The starting design was a 124-residue nanobody that sat against the strands and adjoining loops of a bacterial pyrimidine/purine nucleoside phosphorylase. All structures here were predicted, and every binding outcome was inferred from them rather than measured.

Target sequence: MNAPSAVSSDEKEGNRSMSQFENVTAVKKANIYFDGKVTSRTVIFADGTKKTLGIMLPGEYEFGTDTKEIMEIQAGELKVLLPGASEWLEINGTGEFTVPAGAKFKLDVRTVTDYCCSYISE

Starting binder sequence: QVQLQESGGGLVQAGGSLRLSCTTSGFTSSNYSLSWFRQAPGEEREFVGEIETDVDSTRYADSVKGRFTISRDNAKNTFYLQMNSLKTEDTAVYYCARRLGGPSYDNEYLYGPWGQGTQVTVSS

The predicted pose of the binder on its target:
């Protein structure tokens, strides 16, 4: 019977909270956008804040924000046109971008993309 | 912080009218969506209607379309739900909520914060 090594303690400093959510409510009703090409699952934290975990299939999409959103790309190949930008931001693999409240942004998704969206109340 | 408070509920006879108010504060963007939901005892919250403040576009659930109208008064930070031709099936607690984001969607869990609700009772 093998116990985890004490050497893995340096890894515990950084990242356990970022790879998984603990003690959250998972909402059974899925969010379905664009005829199922984009989907997500809402999770609710103890303090009432919300995030969505989702999948985007290849395609072109436009989304609007009501609150500020932080998009974390866990895996995917895509381009992002942020509000007011003239040039697309390339994301190859992992990445992160922020969209202000009350704005619109565009995505050109090349591969199946895994994402987490955080909704930020101000 | 964003706060919402419903008022204007009451007892009304079928066929009558009632106007609900949702007073808002703490919004930091002028472009957002505000929705009305309702909940009868033992039921999930049901989408009623929504206004997107960018261009004041509205949409409604089929069960209320043509009878209910959402409007706003920016000077008072207040949204209204005008309910006409009320039916006993409209009896519920009515809530207003801010949409968090995304395309228009009827999933109550992508809305918040919520007000405390106001009771509407339609008698036959």
């Amino acid at each position: 019977m093998n116990a985890p090594s004490a050497v893995s303690s340096d890894e515990k400093e950084g990242n356990r909270s970022m790879s998984q959510f603990e003690n959250v409510t998972a909402v059974k009703k899925a969010n379905i956008y664009f005829d199922g090409k984009v989907t997500s699952r809402t999770v609710i934290f103890a303090d009432g804040t919300k995030k969505t975990l989702g999948i985007m299939l290849p395609g072109e999409y436009e989304f609007g924000t009501d609150t500020k959103e932080i998009m974390e790309i866990q895996a995917g190949e895509l381009k992002v046109l942020l509000p007011g930008a003239s040039e697309w931001l390339e994301i190859n693999g992992t990445g992160e971008f922020t969209v202000p409240a009350g704005a619109k942004f565009k995505l050109d998704v090349r591969t199946v993309t895994d994402y987490c969206c955080s909704y930020i109340s101000e | 912080q964003v706060q919402l408070q419903e008022s204007g509920g009451g007892l009304v006879q079928a066929g009558g009218s009632l106007r609900l108010s949702c007073t808002t504060s703490g919004f930091t963007s002028s472009n957002y969506s505000l929705s009305w939901f309702r909940q009868a005892p033992g039921e999930e919250r049901e989408f009623v209607g929504e206004i997107e403040t960018d261009v004041d576009s509205t949409r409604y659930a089929d069960s209320v379309k043509g009878r209910f109208t959402i409007s706003r008064d920016n000077a008072k930070n207040t949204f209204y739900l005008q309910m006409n031709s009320l039916k006993t099936e409209d009896t519920a607690v009515y809530y207003c909520a801010r949409r968090l984001g995304g395309p228009s969607y009827d999933n109550e869990y992508l809305y918040g914060p919520w007000g405390q609700g106001t009771q509407v009772t339609v008698s036959s």

Numbering is sequential along each chain and follows no antibody scheme, and all mutations are in the binder. CDR3 supplied most of the interface: L100 lay against target K50 and Y119, P103 against the aromatic target residues Y33, F34 and F63, and L110 against target N31 and Y119. Binder R99 formed a salt bridge with target D66, while CDR1 reached target D66, A101, G102 and E122.

The first variant was N31E/R98Y/R99Y/Y105S. Binder N31 and Y105 had hydrogen-bonded to the target backbone at G102 and I32, respectively, and the arginines had met target T67 and D66. Within the binder, this change sharply decreased predicted affinity for the target. No reliable pose emerged. Removing positive charge and adding negative charge near target D66 may have contributed.

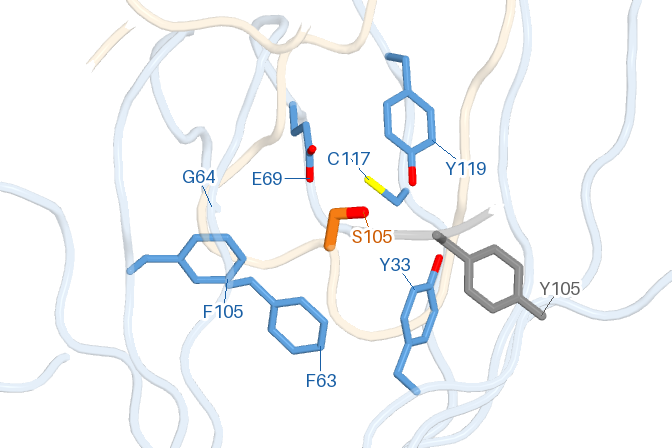
Y105S is overlaid on the earlier pose near target Y33, F63 and Y119, with the old side chain gray, the new one orange and target residues blue. Here and below, any dashes link polar atoms that lie close in one sampled model; the description keeps to bonds found in a majority of the models.

In R98G/L100V/Y109I/Y111F, the original R98 and L100 had both contacted target T67, and both tyrosines had bonded through their backbones to target K50. The predicted binding call was much weakened relative to the running best. The binder could not be placed with confidence. Branching close to the backbone in valine and isoleucine, or the flexibility of glycine, might have disturbed CDR3.

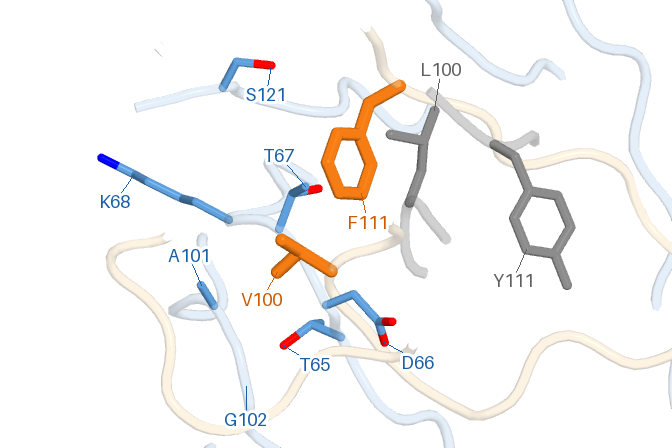
L100V and Y111F are laid onto the earlier pose beside target D66, T67 and S121.

R99P/G102W replaced the arginine paired with target D66 and a glycine that only grazed target G64 and E69. Relative to the running best, it seemed in the predictions to favor complex formation, and it was carried forward. W102 rested on target G64 and formed a backbone-to-backbone hydrogen bond with it, whereas P99 scarcely reached target D66. Binder R98, N107 and L110 each lost some packing. A closer fit along the target strand plausibly outweighed these losses, although neither mutation was tested alone.

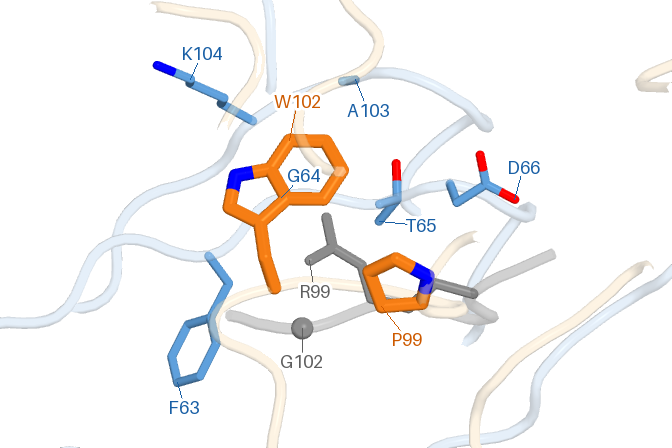
G102W and R99P are shown with target F63, G64 and D66.

Next came S30M/R98N/Y105N/N107S. S30 had no stable partner, R98 now held the salt bridge to target D66, Y105 lay across target K29, N31, I32 and Y33, and N107 hydrogen-bonded to target K29 and N31. With these mutations, the binder was predicted to bind far more loosely. No dependable complex was obtained, but the shorter CDR3 side chains may have fallen short of their partners.

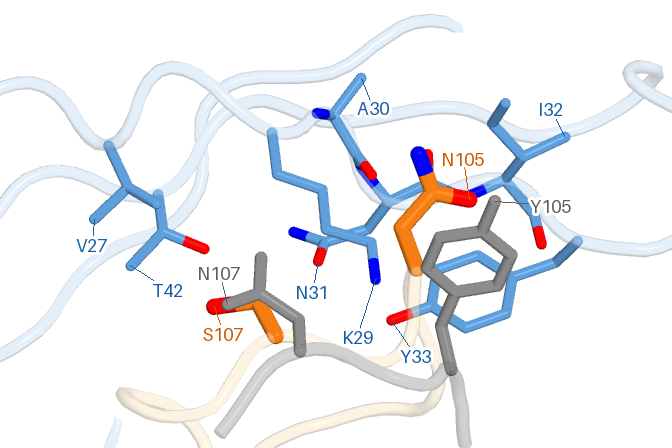
Y105N and N107S are superimposed on the earlier pose near target K29, N31 and Y33.

Y32D/L100N/P103E/S104F altered Y32 and S104, which had little or no target contact, along with L100 on target Y119 and P103 on target Y33, F34 and F63. Its computed effect on binding was strongly detrimental. The new contacts could not be established, though polar and charged groups would probably suit these aromatic surfaces less well than leucine and proline.

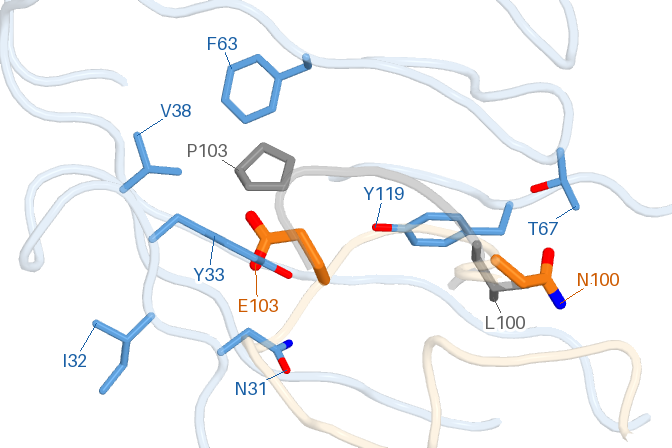
P103E and L100N are placed on the earlier pose among target Y33, F63 and Y119.

In Y32F/W102L/N107E/Y111N, W102 had engaged target G64 and N107 target K29 and N31, while Y111 had only brushed target K50 and Y32 had no lasting contact. Predicted binding deteriorated greatly after these mutations, and the pose was uncertain. One possible cause is that glutamate cannot donate the hydrogen bond that asparagine offered to the target backbone.

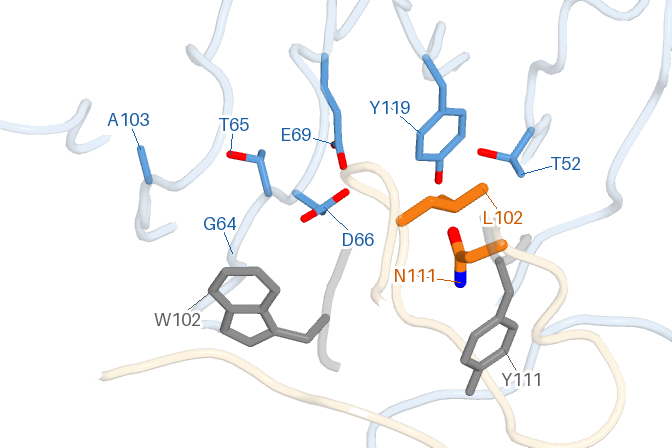
W102L and Y111N are overlaid on the earlier pose near target G64, D66 and Y119.

L100K/S104M/D106Q/L110S changed both leucines that lay on target Y119, with L110 also touching target T42 and T52. S104 had skimmed target Y33, and the D106 backbone had bonded to target K29. The change greatly decreased the binder's expected affinity. No convincing pose remained, perhaps because the hydrophobic cover over target Y119 had been removed.

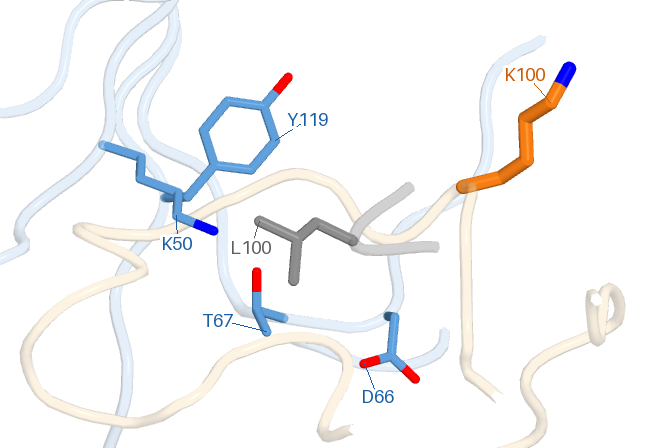
L100K is set on the earlier pose with target K50, D66, T67 and Y119.

N31K/V55T/P99R/Y105T spanned all three CDRs. Binder N31 had lightly touched target D66 and G102, V55 had no regular partner, P99 had grazed target D66, and Y105 had covered target K29, N31, I32 and Y33. The predicted binding call was improved, and this variant became the running best. K31 packed against target G102, R99 regained its salt bridge to target D66, T105 rested on target Y33, and T55 made no steady contact. Binder R98 again met target T67, and L110 exchanged target T52 for target N31. Better charge pairing may have helped, but the gain could not be assigned to one mutation.

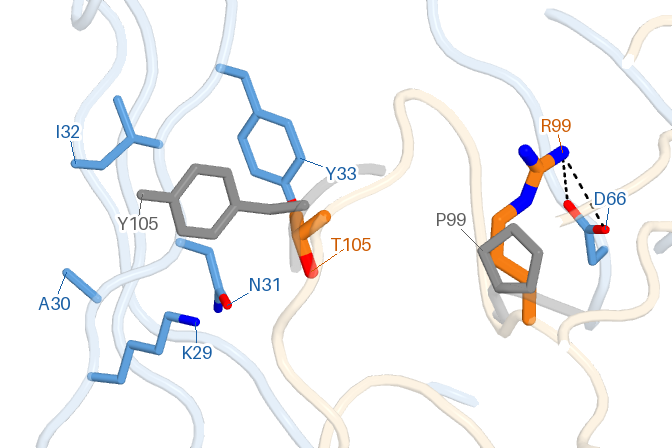
Y105T and P99R are shown with target K29, N31, Y33 and D66.

L100K/G101N replaced the leucine that touched target Y119 and paired its backbone with target D66 and T67, and a glycine that skirted target G64 to D66 and E69. Relative to the running best, it seemed to strongly disfavor complex formation in the modelling. No trustworthy arrangement was found. Lysine could have been repelled by target K50, or asparagine could have crowded the close approach of the backbones.

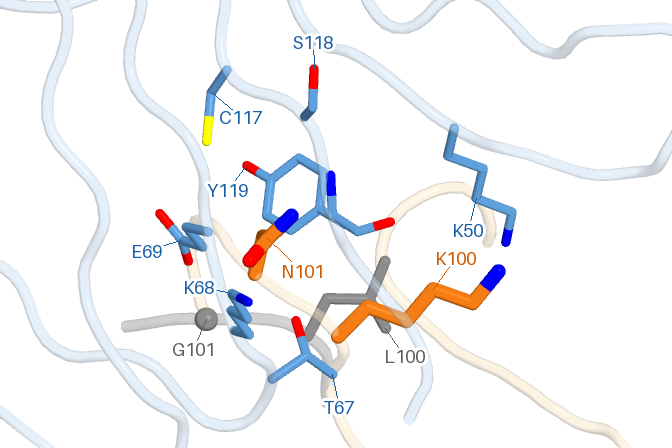
L100K and G101N are laid onto the earlier pose near target K50, E69 and Y119.

K31F/R99P exchanged the lysine lying on target G102 and the arginine paired with target D66. With these mutations, the binder was predicted to bind about as before, and the running best was retained. F31 had no stable contact, P99 hardly met target D66, and binder S33, R98 and L100 each lost an interaction. Binder Y32, however, gained packing on target G64 and T65 and a hydrogen bond to the backbone of target A103. This may have compensated, and the R99 salt bridge appeared dispensable here.

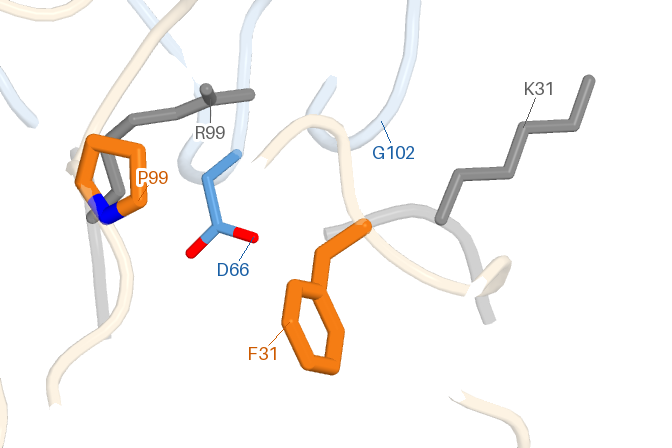
R99P and K31F are shown beside target D66 and G102.

In W102G/Y111Q, the tryptophan had lain along target E62, F63 and G64, and the tyrosine backbone had bonded to target K50. The modelled effect on binding was severely detrimental, with no well-defined pose. Loss of the tryptophan's broad packing surface was a plausible cause, although Y111 may also have supported the loop.

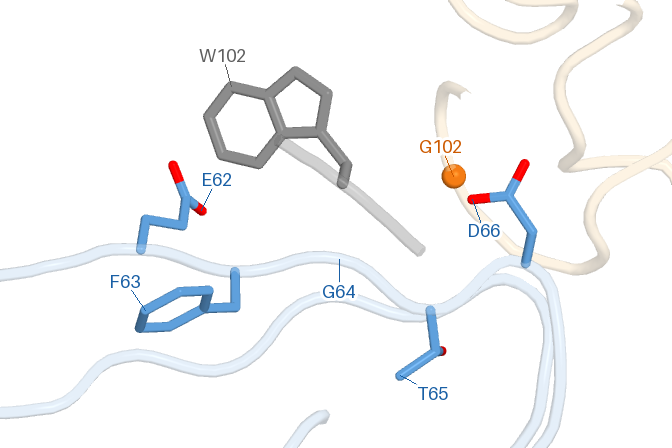
W102G is superimposed on the earlier pose along target E62 to D66.

K31F/D54N/W102G/T105P removed the same tryptophan, together with K31 on target G102, T105 on target Y33, and D54, which had no consistent partner. Computed binding deteriorated markedly. The resulting contacts were uncertain, but losing the indole ring while constraining the nearby backbone with proline might have reshaped CDR3.

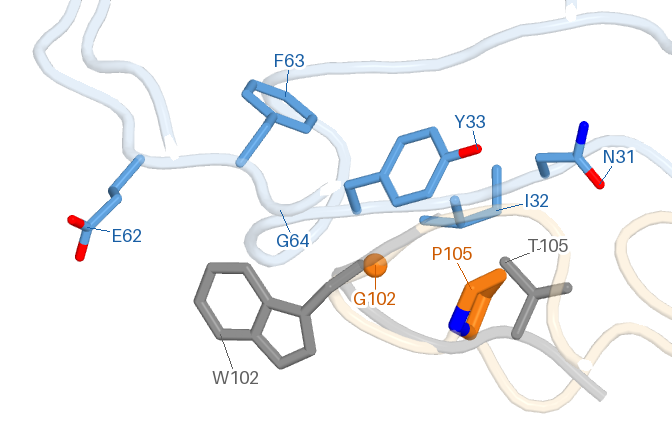
W102G and T105P are shown with target Y33, E62, F63 and G64.

R99Y/L100F/T105Y/N107Q altered residues that had met, in order, target D66, Y119, Y33, and the K29 and N31 pair. This change substantially decreased predicted affinity, and the binder had no clear placement. Since tyrosine at position 105 had been accommodated earlier, suspicion fell more on the rings at 99 and 100 or the longer amide at 107.

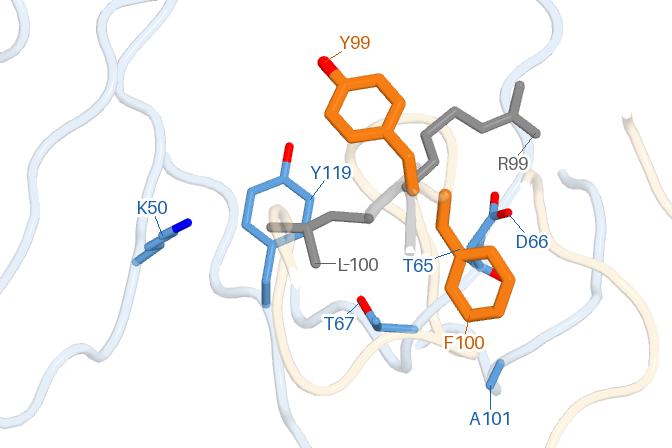
L100F and R99Y are overlaid on the earlier pose near target K50, D66 and Y119.

R99P/W102G replaced the arginine at target D66 and the tryptophan along target E62 to G64. The predicted binding call was weakened relative to the running best. Binder G102 kept the backbone hydrogen bond to target G64 but lacked the packing, and P99 only brushed target D66. Binder T105 left target Y33, while L100 and L110 gained contact with target K50 and T52, respectively. Because R99P had been tolerated alongside K31F, the missing tryptophan was the likelier cause.

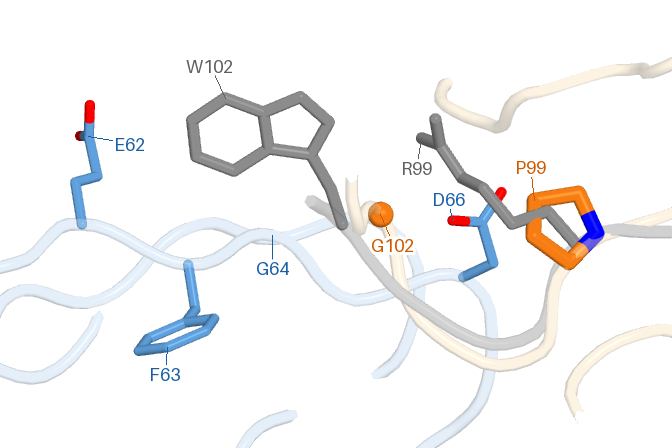
W102G and R99P are shown with target E62, F63, G64 and D66.

In Y32F/S33P/G101N/D106N, the S33 backbone had hydrogen-bonded to target D66, which Y32 and G101 touched only lightly, and D106 had grazed target K29. Relative to the running best, the mutations seemed to heavily disfavor the predicted complex. No pose could be trusted. Proline lacks a backbone amide hydrogen and might have broken the bond at position 33, while asparagine at 101 might again have lacked room.

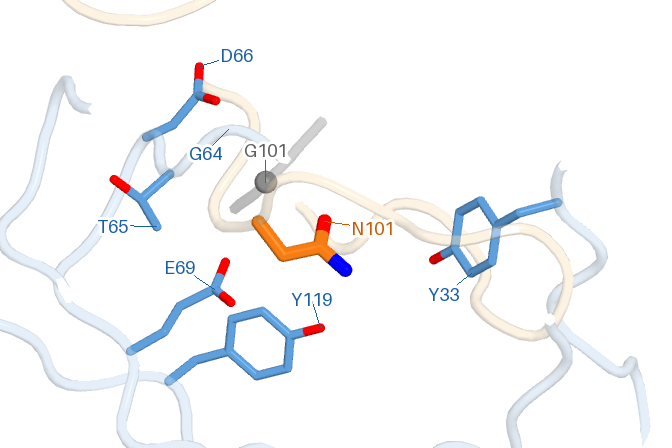
G101N is placed on the earlier pose among target G64, T65, D66 and E69.

Y109T/L110N exchanged a tyrosine resting on target V27 and I44 and a leucine resting on target N31 and Y119. Once these mutations were made, the binder was expected to bind much more loosely. Its position was unresolved, but smaller, polar side chains would probably cover this largely hydrophobic patch poorly.

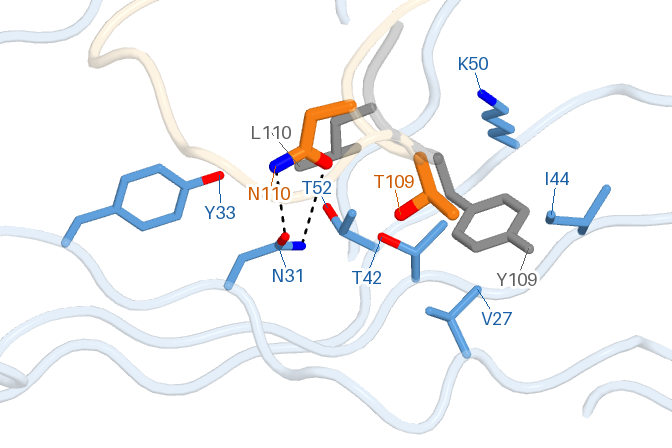
Y109T and L110N are shown with target V27, N31, I44 and K50.

K31F/R99P/W102R/T105P changed the residues lying, respectively, against target G102, D66, the E62 to G64 stretch, and Y33. Its predicted effect on binding was highly detrimental, and no credible pose resulted. As K31F/R99P alone had been about neutral, W102R, T105P or their combination was probably responsible.

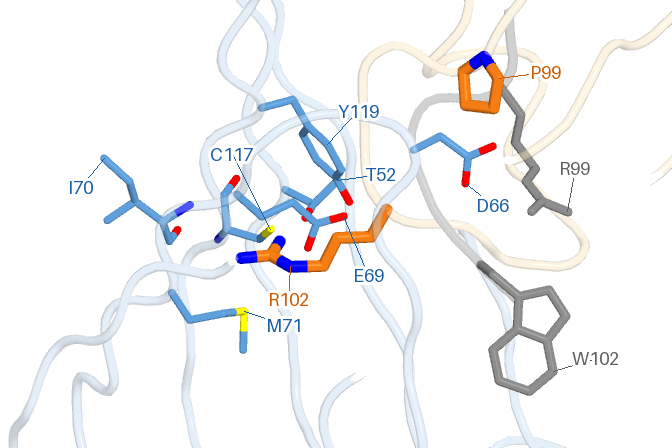
W102R and R99P are laid onto the earlier pose near target D66, E69 and Y119.

The best design overall came from R99P/G102W followed by N31K/V55T/P99R/Y105T. Position 99 thus returned to arginine, leaving N31K/V55T/G102W/Y105T as the net change. Its predicted binding was far better than that of the start, and its interface was modelled with moderate confidence.

Final binder sequence: QVQLQESGGGLVQAGGSLRLSCTTSGFTSSKYSLSWFRQAPGEEREFVGEIETDTDSTRYADSVKGRFTISRDNAKNTFYLQMNSLKTEDTAVYYCARRLGWPSTDNEYLYGPWGQGTQVTVSS

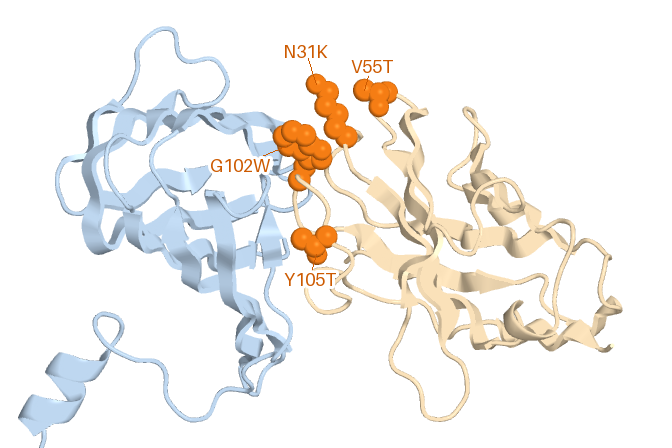
The final complex is shown with the target pale blue, the binder pale orange and the side chains that differ from the start as orange spheres.

For this target, the predictions favored a CDR3 that pairs its backbone with target G64, D66 and T67 and covers the neighboring hydrophobic surfaces. The best-supported side-chain preference was tryptophan at binder position 102, along target E62 to G64. The favored designs also kept leucines at 100 and 110 against target Y119, glycine at 101, proline at 103 against the target's aromatic cluster, asparagine at 107 for hydrogen bonds to target K29 and N31, and tyrosine at 109 over target V27. Arginine at 98 stayed beside target D66 and T67. Arginine at 99 suited target D66 but appeared replaceable by proline, and binder positions 31 and 105 accepted more than one kind of residue. The predictions disfavored variants that put polar or charged groups at 100, 103 or 110, added a side chain at 101, or removed the tryptophan at 102, although each of these mutations was assessed only in combination with others.